Substitutions in a nanobody against kynureninase

The starting design was a nanobody (VHH) modelled against a mostly helical surface of kynureninase from Peribacillus frigoritolerans.

Target sequence, possibly a single domain of the enzyme: MYNEAGIENLREKSLRLTDYMMYLIDNELSRYGFTIGNPREDKRRGGHIALEHEDAVRINAALKDMGVIPDYRRPNVIRLAPVPLYVSYHDAWVVIHKIKDIMDNKVYEKYENKRGLIA

Starting nanobody: EVQLVESGGGLVQPGGSLRLSCAASGFTFDNSLTGWFRQAPGQEREFVAAIDWNQGSTDYSDSAEGRFTISRDNAKNTVYLQMNSLKPEDTGVYFCARFEVSGGTPLDVVWGQGTQVTVSS

A model of the two together, with the target as the first chain:
């Protein structure tokens, strides 16, 4: 009983975190050519956002140097997984705005474009 | 029509306190995320605090943590931001926003018009 109630609360937080992240991506990142590759309206209950960009490998490298460690997946996907035990709504805001800053300042351009070398 | 009206801003000396209110009018969905954001002149709007519907879980920016408290009164359909130990760098227009599910994803967002907070001696 206790574990079931705790799991339901974590699932609800995860749902709201991913909804908030998609809102931020739409408002802050879409103008840089990002798209969201996961279903939006489907109750998949996924714990991640599939953020797509042609320069994903370079953007991922820049994020790693800023202490954000996403899961890079070919072909040009950055998976953002806001685990509700560790991630606040503020953390979601910060991550999306770090990506925005990488794009605004073209930080990603100083990293090698090694598409397909990282599985 | 859902509207958000902020109030409680004003001029205060460093170290002072203010309590901001965000009152919703019209009908409101209880499954919302409500947040406070602020914007100083020449700056982008930044996250200050948020409170979710389900558990009343609260999140704060680094600059707000330990000084500001977000709270909710569902009977009055109002969210508050108690701001203590105010600093000149807290100066800006404070907006509240509700992030509501409206028939699906993505979230619908309603913004208030803002209330000015000025911290100076």
């Amino acid at each position: 009983m206790y574990n079931e109630a705790g799991i339901e609360n974590l699932r609800e937080k995860s749902l709201r975190l991913t909804d908030y992240m998609m809102y931020l991506i739409d408002n802050e990142l879409s103008r840089y050519g990002f798209t969201i590759g996961n279903p939006r309206e489907d109750k998949r209950r996924g714990g991640h956002i599939a953020l797509e960009h042609e320069d994903a490998v370079r953007i991922n490298a820049a994020l790693k140097d800023m202490g954000v460690i996403p899961d890079y997946r070919r072909p040009n996907v950055i998976r953002l997984a806001p685990v509700p035990l560790y991630v606040s709504y503020h953390d979601a805001w910060v991550v999306i705005h770090k990506i925005k800053d990488i794009m605004d300042n073209k930080v990603y351009e100083k990293y090698e474009n090694k598409r397909g070398l990282i599985a | 029509e859902v509207q958000l009206v902020e109030s409680g801003g004003g001029l205060v000396q460093p170290g002072g306190s203010l309590r901001l209110s965000c009152a919703a009018s019209g009908f409101t969905f209880d499954n919302s995320l409500t947040g406070w954001f602020r914007q100083a002149p020449g700056q982008e709007r930044e996250f200050v605090a948020a409170i979710d519907w389900n558990q009343g879980s609260t999140d704060y920016s680094d600059s707000a943590e330990g000084r500001f408290t977000i709270s909710r009164d569902n009977a009055k359909n109002t969210v508050y931001l108690q701001m203590n130990s105010l600093k000149p760098e807290d100066t800006g227009v404070y907006f509240c926003a509700r992030f509501e599910v409206s028939g699906g994803t993505p979230l619908d967002v309603v913004w208030g018009q803002g209330t000015q907070v000025t911290v100076s001696s």

All structures and effects on binding described here were computed, and none was measured. Residues are numbered sequentially along each chain, without an antibody numbering scheme.

The nanobody used its framework as well as its loops. In CDR1, L33 rested against target Y20 and Y89. In CDR2, D52 hydrogen-bonded to target Y89, Q55 lay against target N9, and D59 sat on target S88 and Y89. In CDR3, F99 met target Y20 and Y23, L107 met target D19, and V109 met target Y23.

From the framework, F47 covered target Y89, H90 and W93, with E46 also touching W93. Binder Y60 and S61 engaged target H90, and binder E44 formed a salt bridge with target K100 while lying near the like charge of target D104. Each round made a substitution in the working design, meaning the best design up to that point, and was judged against it.

Round 1. With Q55D in CDR2, predicted affinity rose. The glutamine had only leaned on target N9, whereas the aspartate formed salt bridges with K13 and R16, basic residues a turn apart on a target helix. Binder D52 also gained a salt bridge with K13, and binder N54 and V101 came to rest against R16. Placing a negative charge beside this positive patch probably accounted for the gain. Q55D was carried forward.

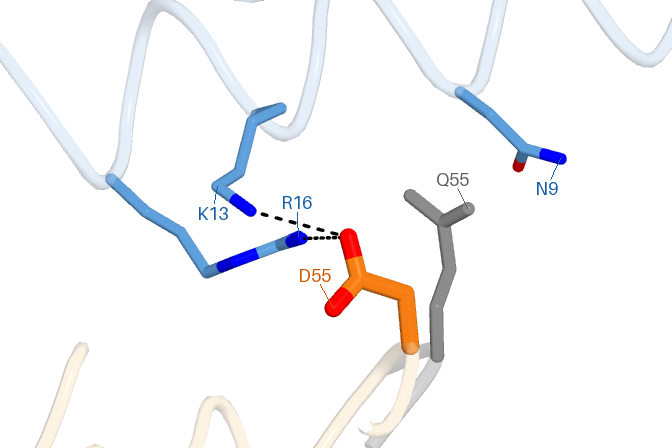
Q55D with target N9, K13 and R16, showing the old side chain in gray, the new one in orange and target residues in blue. Here and below, any dashes link polar atoms that lie close in one sampled model; the text counts only contacts that most of the models share.

Round 2. D52Q, also in CDR2, was predicted to bind far more weakly. In the working design, the aspartate paired with target K13 and R16 and both packed against and hydrogen-bonded to target Y89. The variant could not be placed reliably on the target, so its contacts were unknown. Glutamine can still hydrogen-bond but is longer and neutral, which suggested that the charge, the short reach or both mattered. D52 stayed.

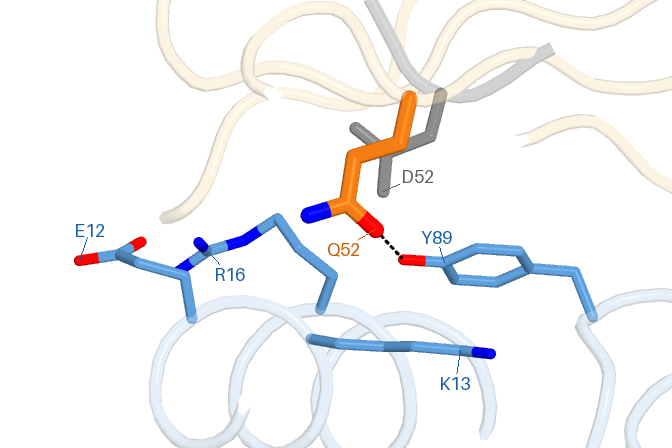
D52Q beside target E12, K13, R16 and Y89.

Round 3. The CDR2 substitution D55E was expected to reduce affinity. The aspartate had bridged to target K13 and R16, but the glutamate held no lasting contact with the target. Binder D52 lost its salt bridge with K13 and binder N54 came off R16, although binder W53 picked up target E12. Since the charge was unchanged, the extra methylene probably put the carboxylate out of register with the basic patch. The working design kept D55.

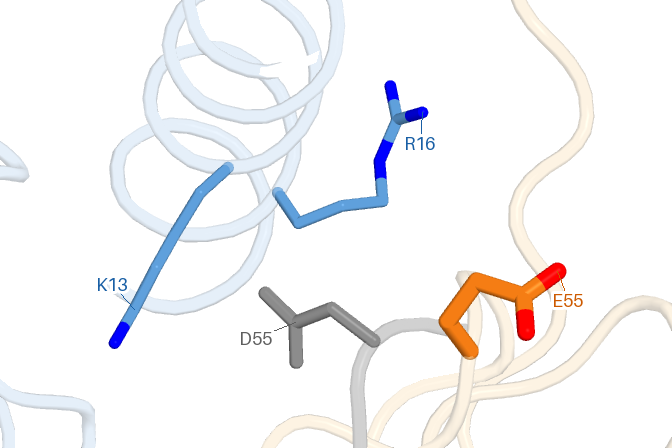
D55E with target K13 and R16.

Round 4. E100D in CDR3 was predicted to bind more tightly. Neither the glutamate nor the aspartate made a persistent contact with the target, so the contacts did not explain the result. A shorter side chain might have favored a useful shape of the loop, but that was only a guess. E100D joined Q55D in the working design.

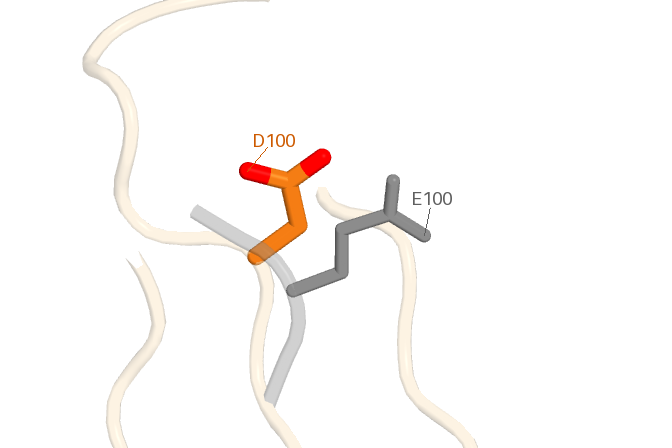
E100D, with no target residue near enough to be drawn.

Round 5. For D59K in CDR2, predicted affinity fell sharply. The aspartate had lain against target S88 and Y89 and hydrogen-bonded to the backbone of Y89, and the lysine variant gave no trustworthy binding arrangement. A carboxylate is well suited to accepting a hydrogen bond from a backbone amide near the start of a helix. Lysine cannot do this, and its length and reversed charge may have added to the cost. It was discarded.

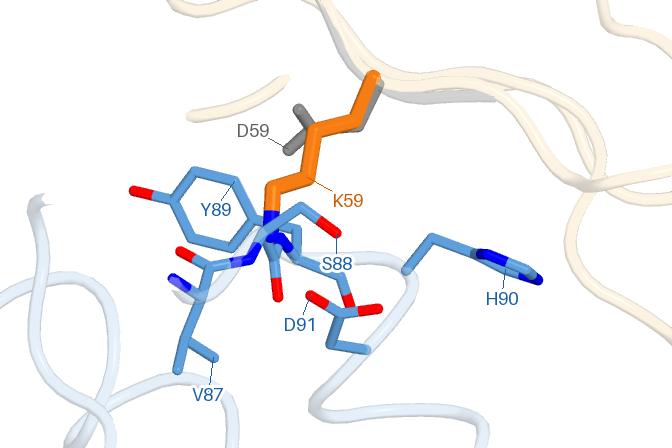
D59K laid onto the earlier design's pose, with target V87, S88, Y89, H90 and D91.

Round 6. D52G in CDR2 was expected to reduce affinity greatly. Glycine removed the side chain that had formed salt bridges with target K13 and R16, packed against R16 and target Y89, and hydrogen-bonded to Y89. The modelled complex became too uncertain to read. Taken with D52Q, this suggested that the aspartate's own interactions were needed, since excess bulk could not explain the result for glycine. D52 was retained.

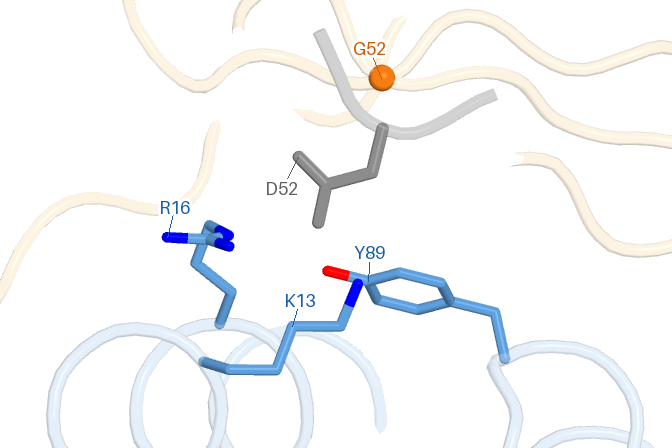
D52G superimposed on the earlier design's pose, with target K13, R16 and Y89.

Round 7. V101F in CDR3 was expected to enhance affinity. The valine had touched target R16 and D19, and the phenylalanine kept those partners while extending to target Y89. Further along the loop, binder T105 moved from target R40 to D19, and binder G103 lost a backbone hydrogen bond to D19. The larger ring probably filled the space between R16 and Y89 well enough to outweigh that loss. The working design became Q55D+E100D+V101F.

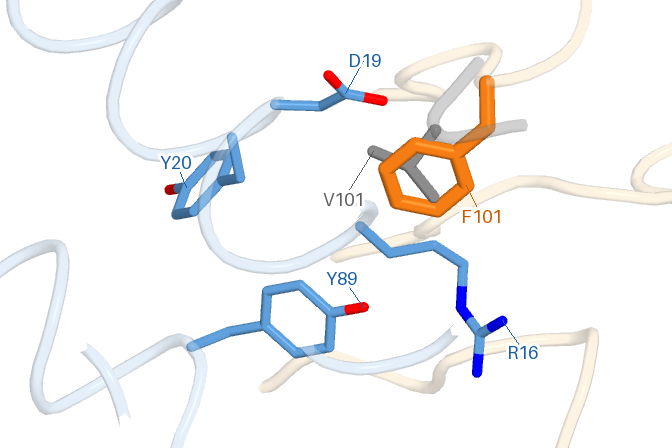
V101F among target R16, D19, Y20 and Y89.

Round 8. S57I in CDR2 left predicted affinity about where it was. The serine had hydrogen-bonded to target K13, while the isoleucine only grazed that lysine. The hydrogen bond therefore seemed to contribute little, perhaps because binder D52 and D55 already gave K13 charged partners. The serine remained in the working design.

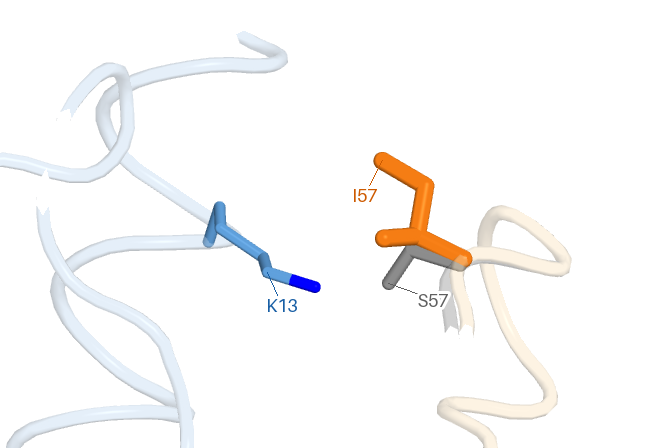
S57I next to target K13.

Round 9. With N54W in CDR2, the nanobody was predicted to bind about as tightly as before. The asparagine had rested on target R16 alone, and the tryptophan spread over target N9, E12, K13 and R16. The backbone of binder S32 gained a hydrogen bond to R16, but binder D55 lost its salt bridge to the same arginine. The wider packing may have been cancelled by the lost charge pair. N54W was not adopted.

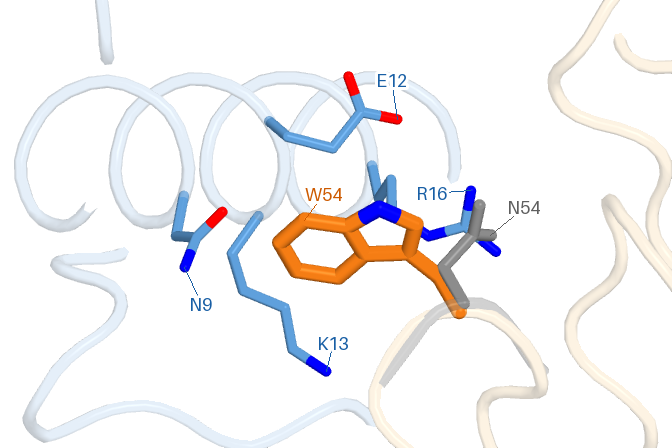
N54W with target N9, E12, K13 and R16.

Round 10. T58A in CDR2 made no appreciable difference to predicted affinity. Neither threonine nor alanine engaged the target in a sustained way, even though the neighboring binder residues S57 and D59 did. The threonine's hydroxyl and branching apparently did little to support the interface. The working design was left alone.

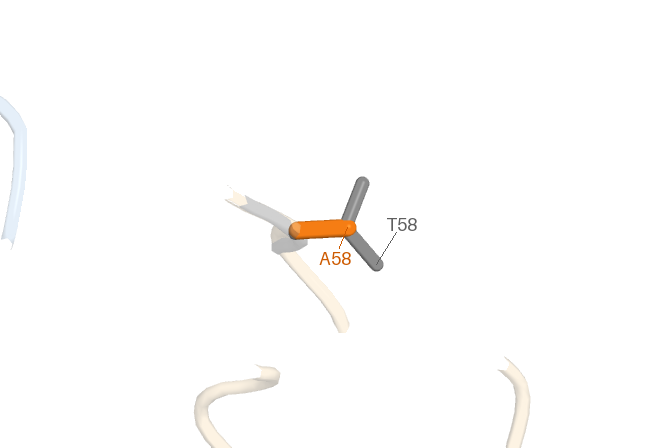
T58A, with no target residue within drawing distance.

Round 11. When F101D was made in CDR3, predicted affinity fell steeply. The ring that had packed against target R16, D19 and Y89 gave way to a carboxylate close to the negative charges of target D19 and D42. CDR2 suffered as well: binder D52 lost its salt bridge with target K13, binder D55 lost its bridge with R16, and binder N54 no longer touched R16. Repulsion combined with lost packing was the likely cause. F101 stayed.

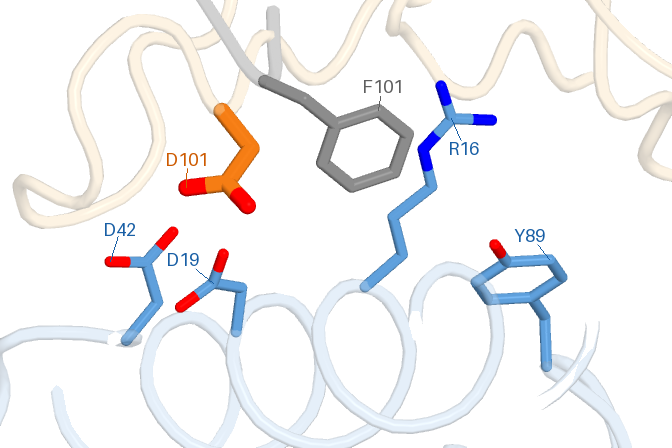
F101D with target R16, D19, D42 and Y89.

Round 12. F99L in CDR3 was expected to leave affinity essentially unchanged. The leucine lay against target Y20 and Y23, just as the phenylalanine had. These tyrosines appeared to accept an aliphatic partner as readily as an aromatic one, so hydrophobic contact probably counted for more than the ring itself. The substitution was not carried forward.

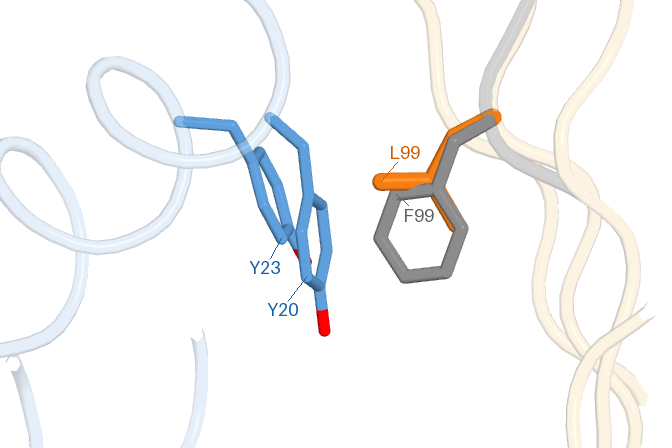
F99L against target Y20 and Y23.

Round 13. Predicted affinity held roughly steady with T105K in CDR3. The threonine had simply touched target D19. The lysine formed salt bridges with target D19 and D42 and packed against target R40, but it also approached the positive charge of target R45. That repulsion, along with the cost of desolvating and ordering a flexible side chain, may have offset the new pairings. T105 was kept.

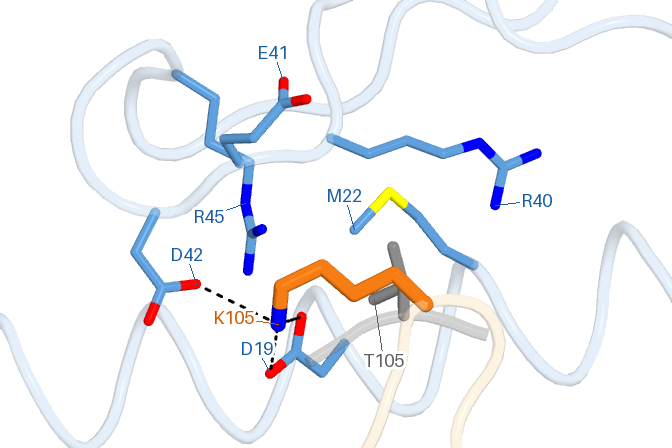
T105K with target D19, M22, R40, E41, D42 and R45.

Round 14. The CDR3 variant F101R was predicted to bind about as well as the working design. The arginine gave up the ring's contact with target Y89, packed along target L15 and R16, and formed salt bridges with target D19 and D42. It also came near positively charged target R45, and binder T105 lost touch with D19. Alongside the valine and aspartate results, this suggested that the site favored a large side chain, either aromatic or positive. The phenylalanine remained.

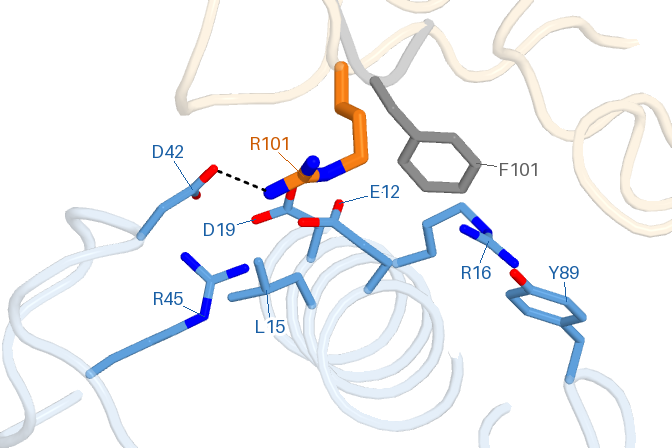
F101R among target E12, L15, R16, D19, D42, R45 and Y89.

Round 15. S57F in CDR2 had little effect on predicted affinity. The serine's hydrogen bond to target K13 was lost, and the ring made only glancing contact with that residue. As with isoleucine, added hydrophobic bulk seemed to be accommodated without finding a useful surface to cover. The working design kept S57.

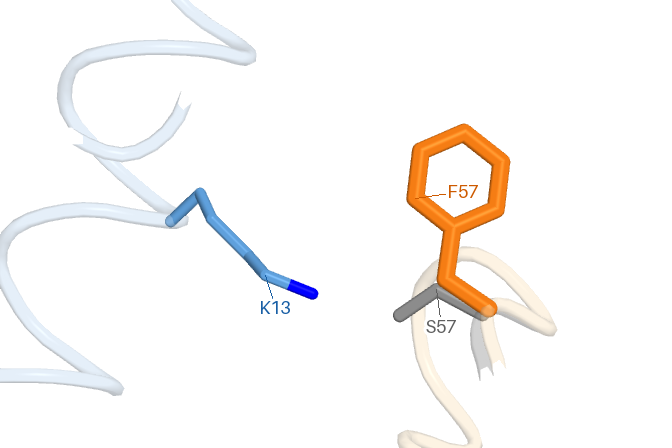
S57F beside target K13.

Round 16. With D52W in CDR2, the nanobody was predicted to bind much more weakly. The aspartate had been tucked against target R16 and Y89, with salt bridges to target K13 and R16 and a hydrogen bond to Y89. No dependable pose emerged for the tryptophan variant. Crowding may have played a part, but glutamine, glycine and tryptophan differ widely in size and all fared badly, so the missing carboxylate was the simplest shared explanation. D52W was dropped.

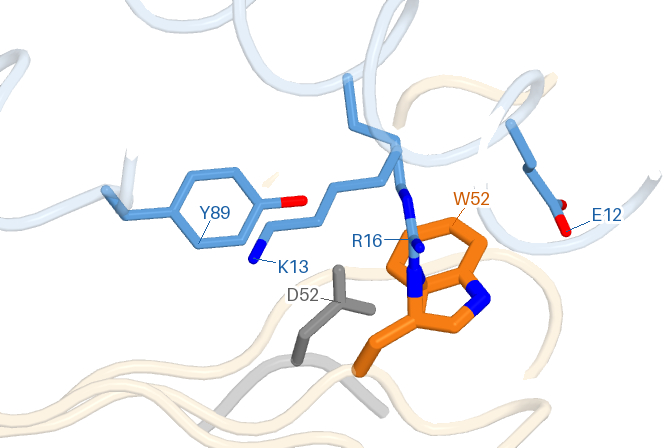
D52W with target E12, K13, R16 and Y89.

Round 17. N54D in CDR2 was expected neither to enhance nor to reduce affinity noticeably. The aspartate kept the asparagine's packing against target R16 and added a salt bridge to it. Because R16 was already paired with binder D52 and D55, another acid may have offered little beyond crowding more negative charge into the loop. N54 was retained.

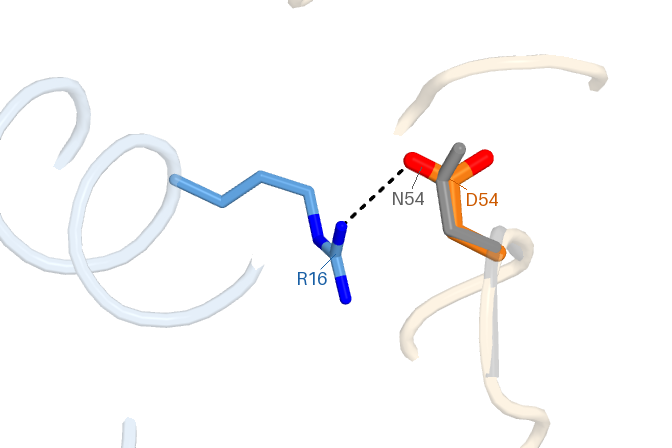
N54D next to target R16.

The best design overall was Q55D+E100D+V101F. It was predicted to bind far more tightly than the starting nanobody, and its interface was modelled with confidence.

Final nanobody: EVQLVESGGGLVQPGGSLRLSCAASGFTFDNSLTGWFRQAPGQEREFVAAIDWNDGSTDYSDSAEGRFTISRDNAKNTVYLQMNSLKPEDTGVYFCARFDFSGGTPLDVVWGQGTQVTVSS

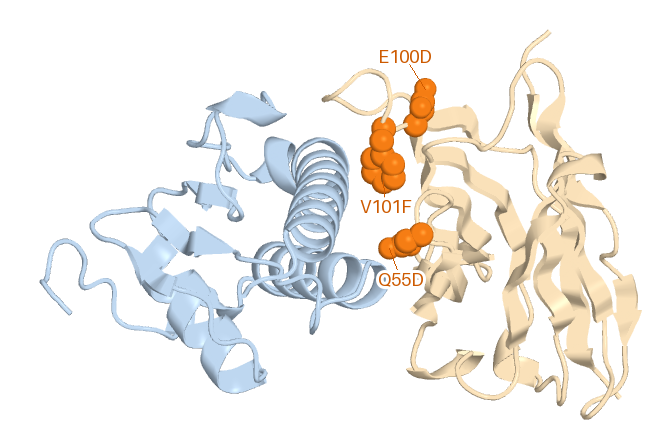
The whole final complex, with the target in pale blue, the binder in pale orange and the side chains that differ from the start as orange spheres.

What the predictions favored most clearly was a set of short acidic side chains in CDR2. Aspartates at binder positions 52 and 55 faced target K13 and R16, with D52 also hydrogen-bonding to target Y89, and an aspartate at binder position 59 engaged the Y89 backbone. Placement seemed to matter along with charge, since glutamate did not stand in for D55 and a further aspartate at 54 brought no clear gain.

In CDR3, the predictions favored a large residue at 101, either phenylalanine reaching target Y89 or arginine pairing with target D19 and D42. Phenylalanine and leucine served about equally at 99 against target Y20 and Y23, and aspartate was preferred to glutamate at 100 for reasons the contacts did not reveal. Binder L33, F47, L107 and V109 covered more of the target's aromatic surface, though their importance was never tested. Binder positions 54, 57, 58 and 105 tolerated the substitutions tried without benefiting.

The changes to avoid, by these predictions, were replacing binder D52, putting lysine at 59, lengthening the acid at 55, and placing an acid at 101 beside target D19 and D42. The favored binder set well-placed aspartates against the target's basic patch, laid hydrophobic side chains over its tyrosines, and kept negative charge away from the neighboring acidic patch.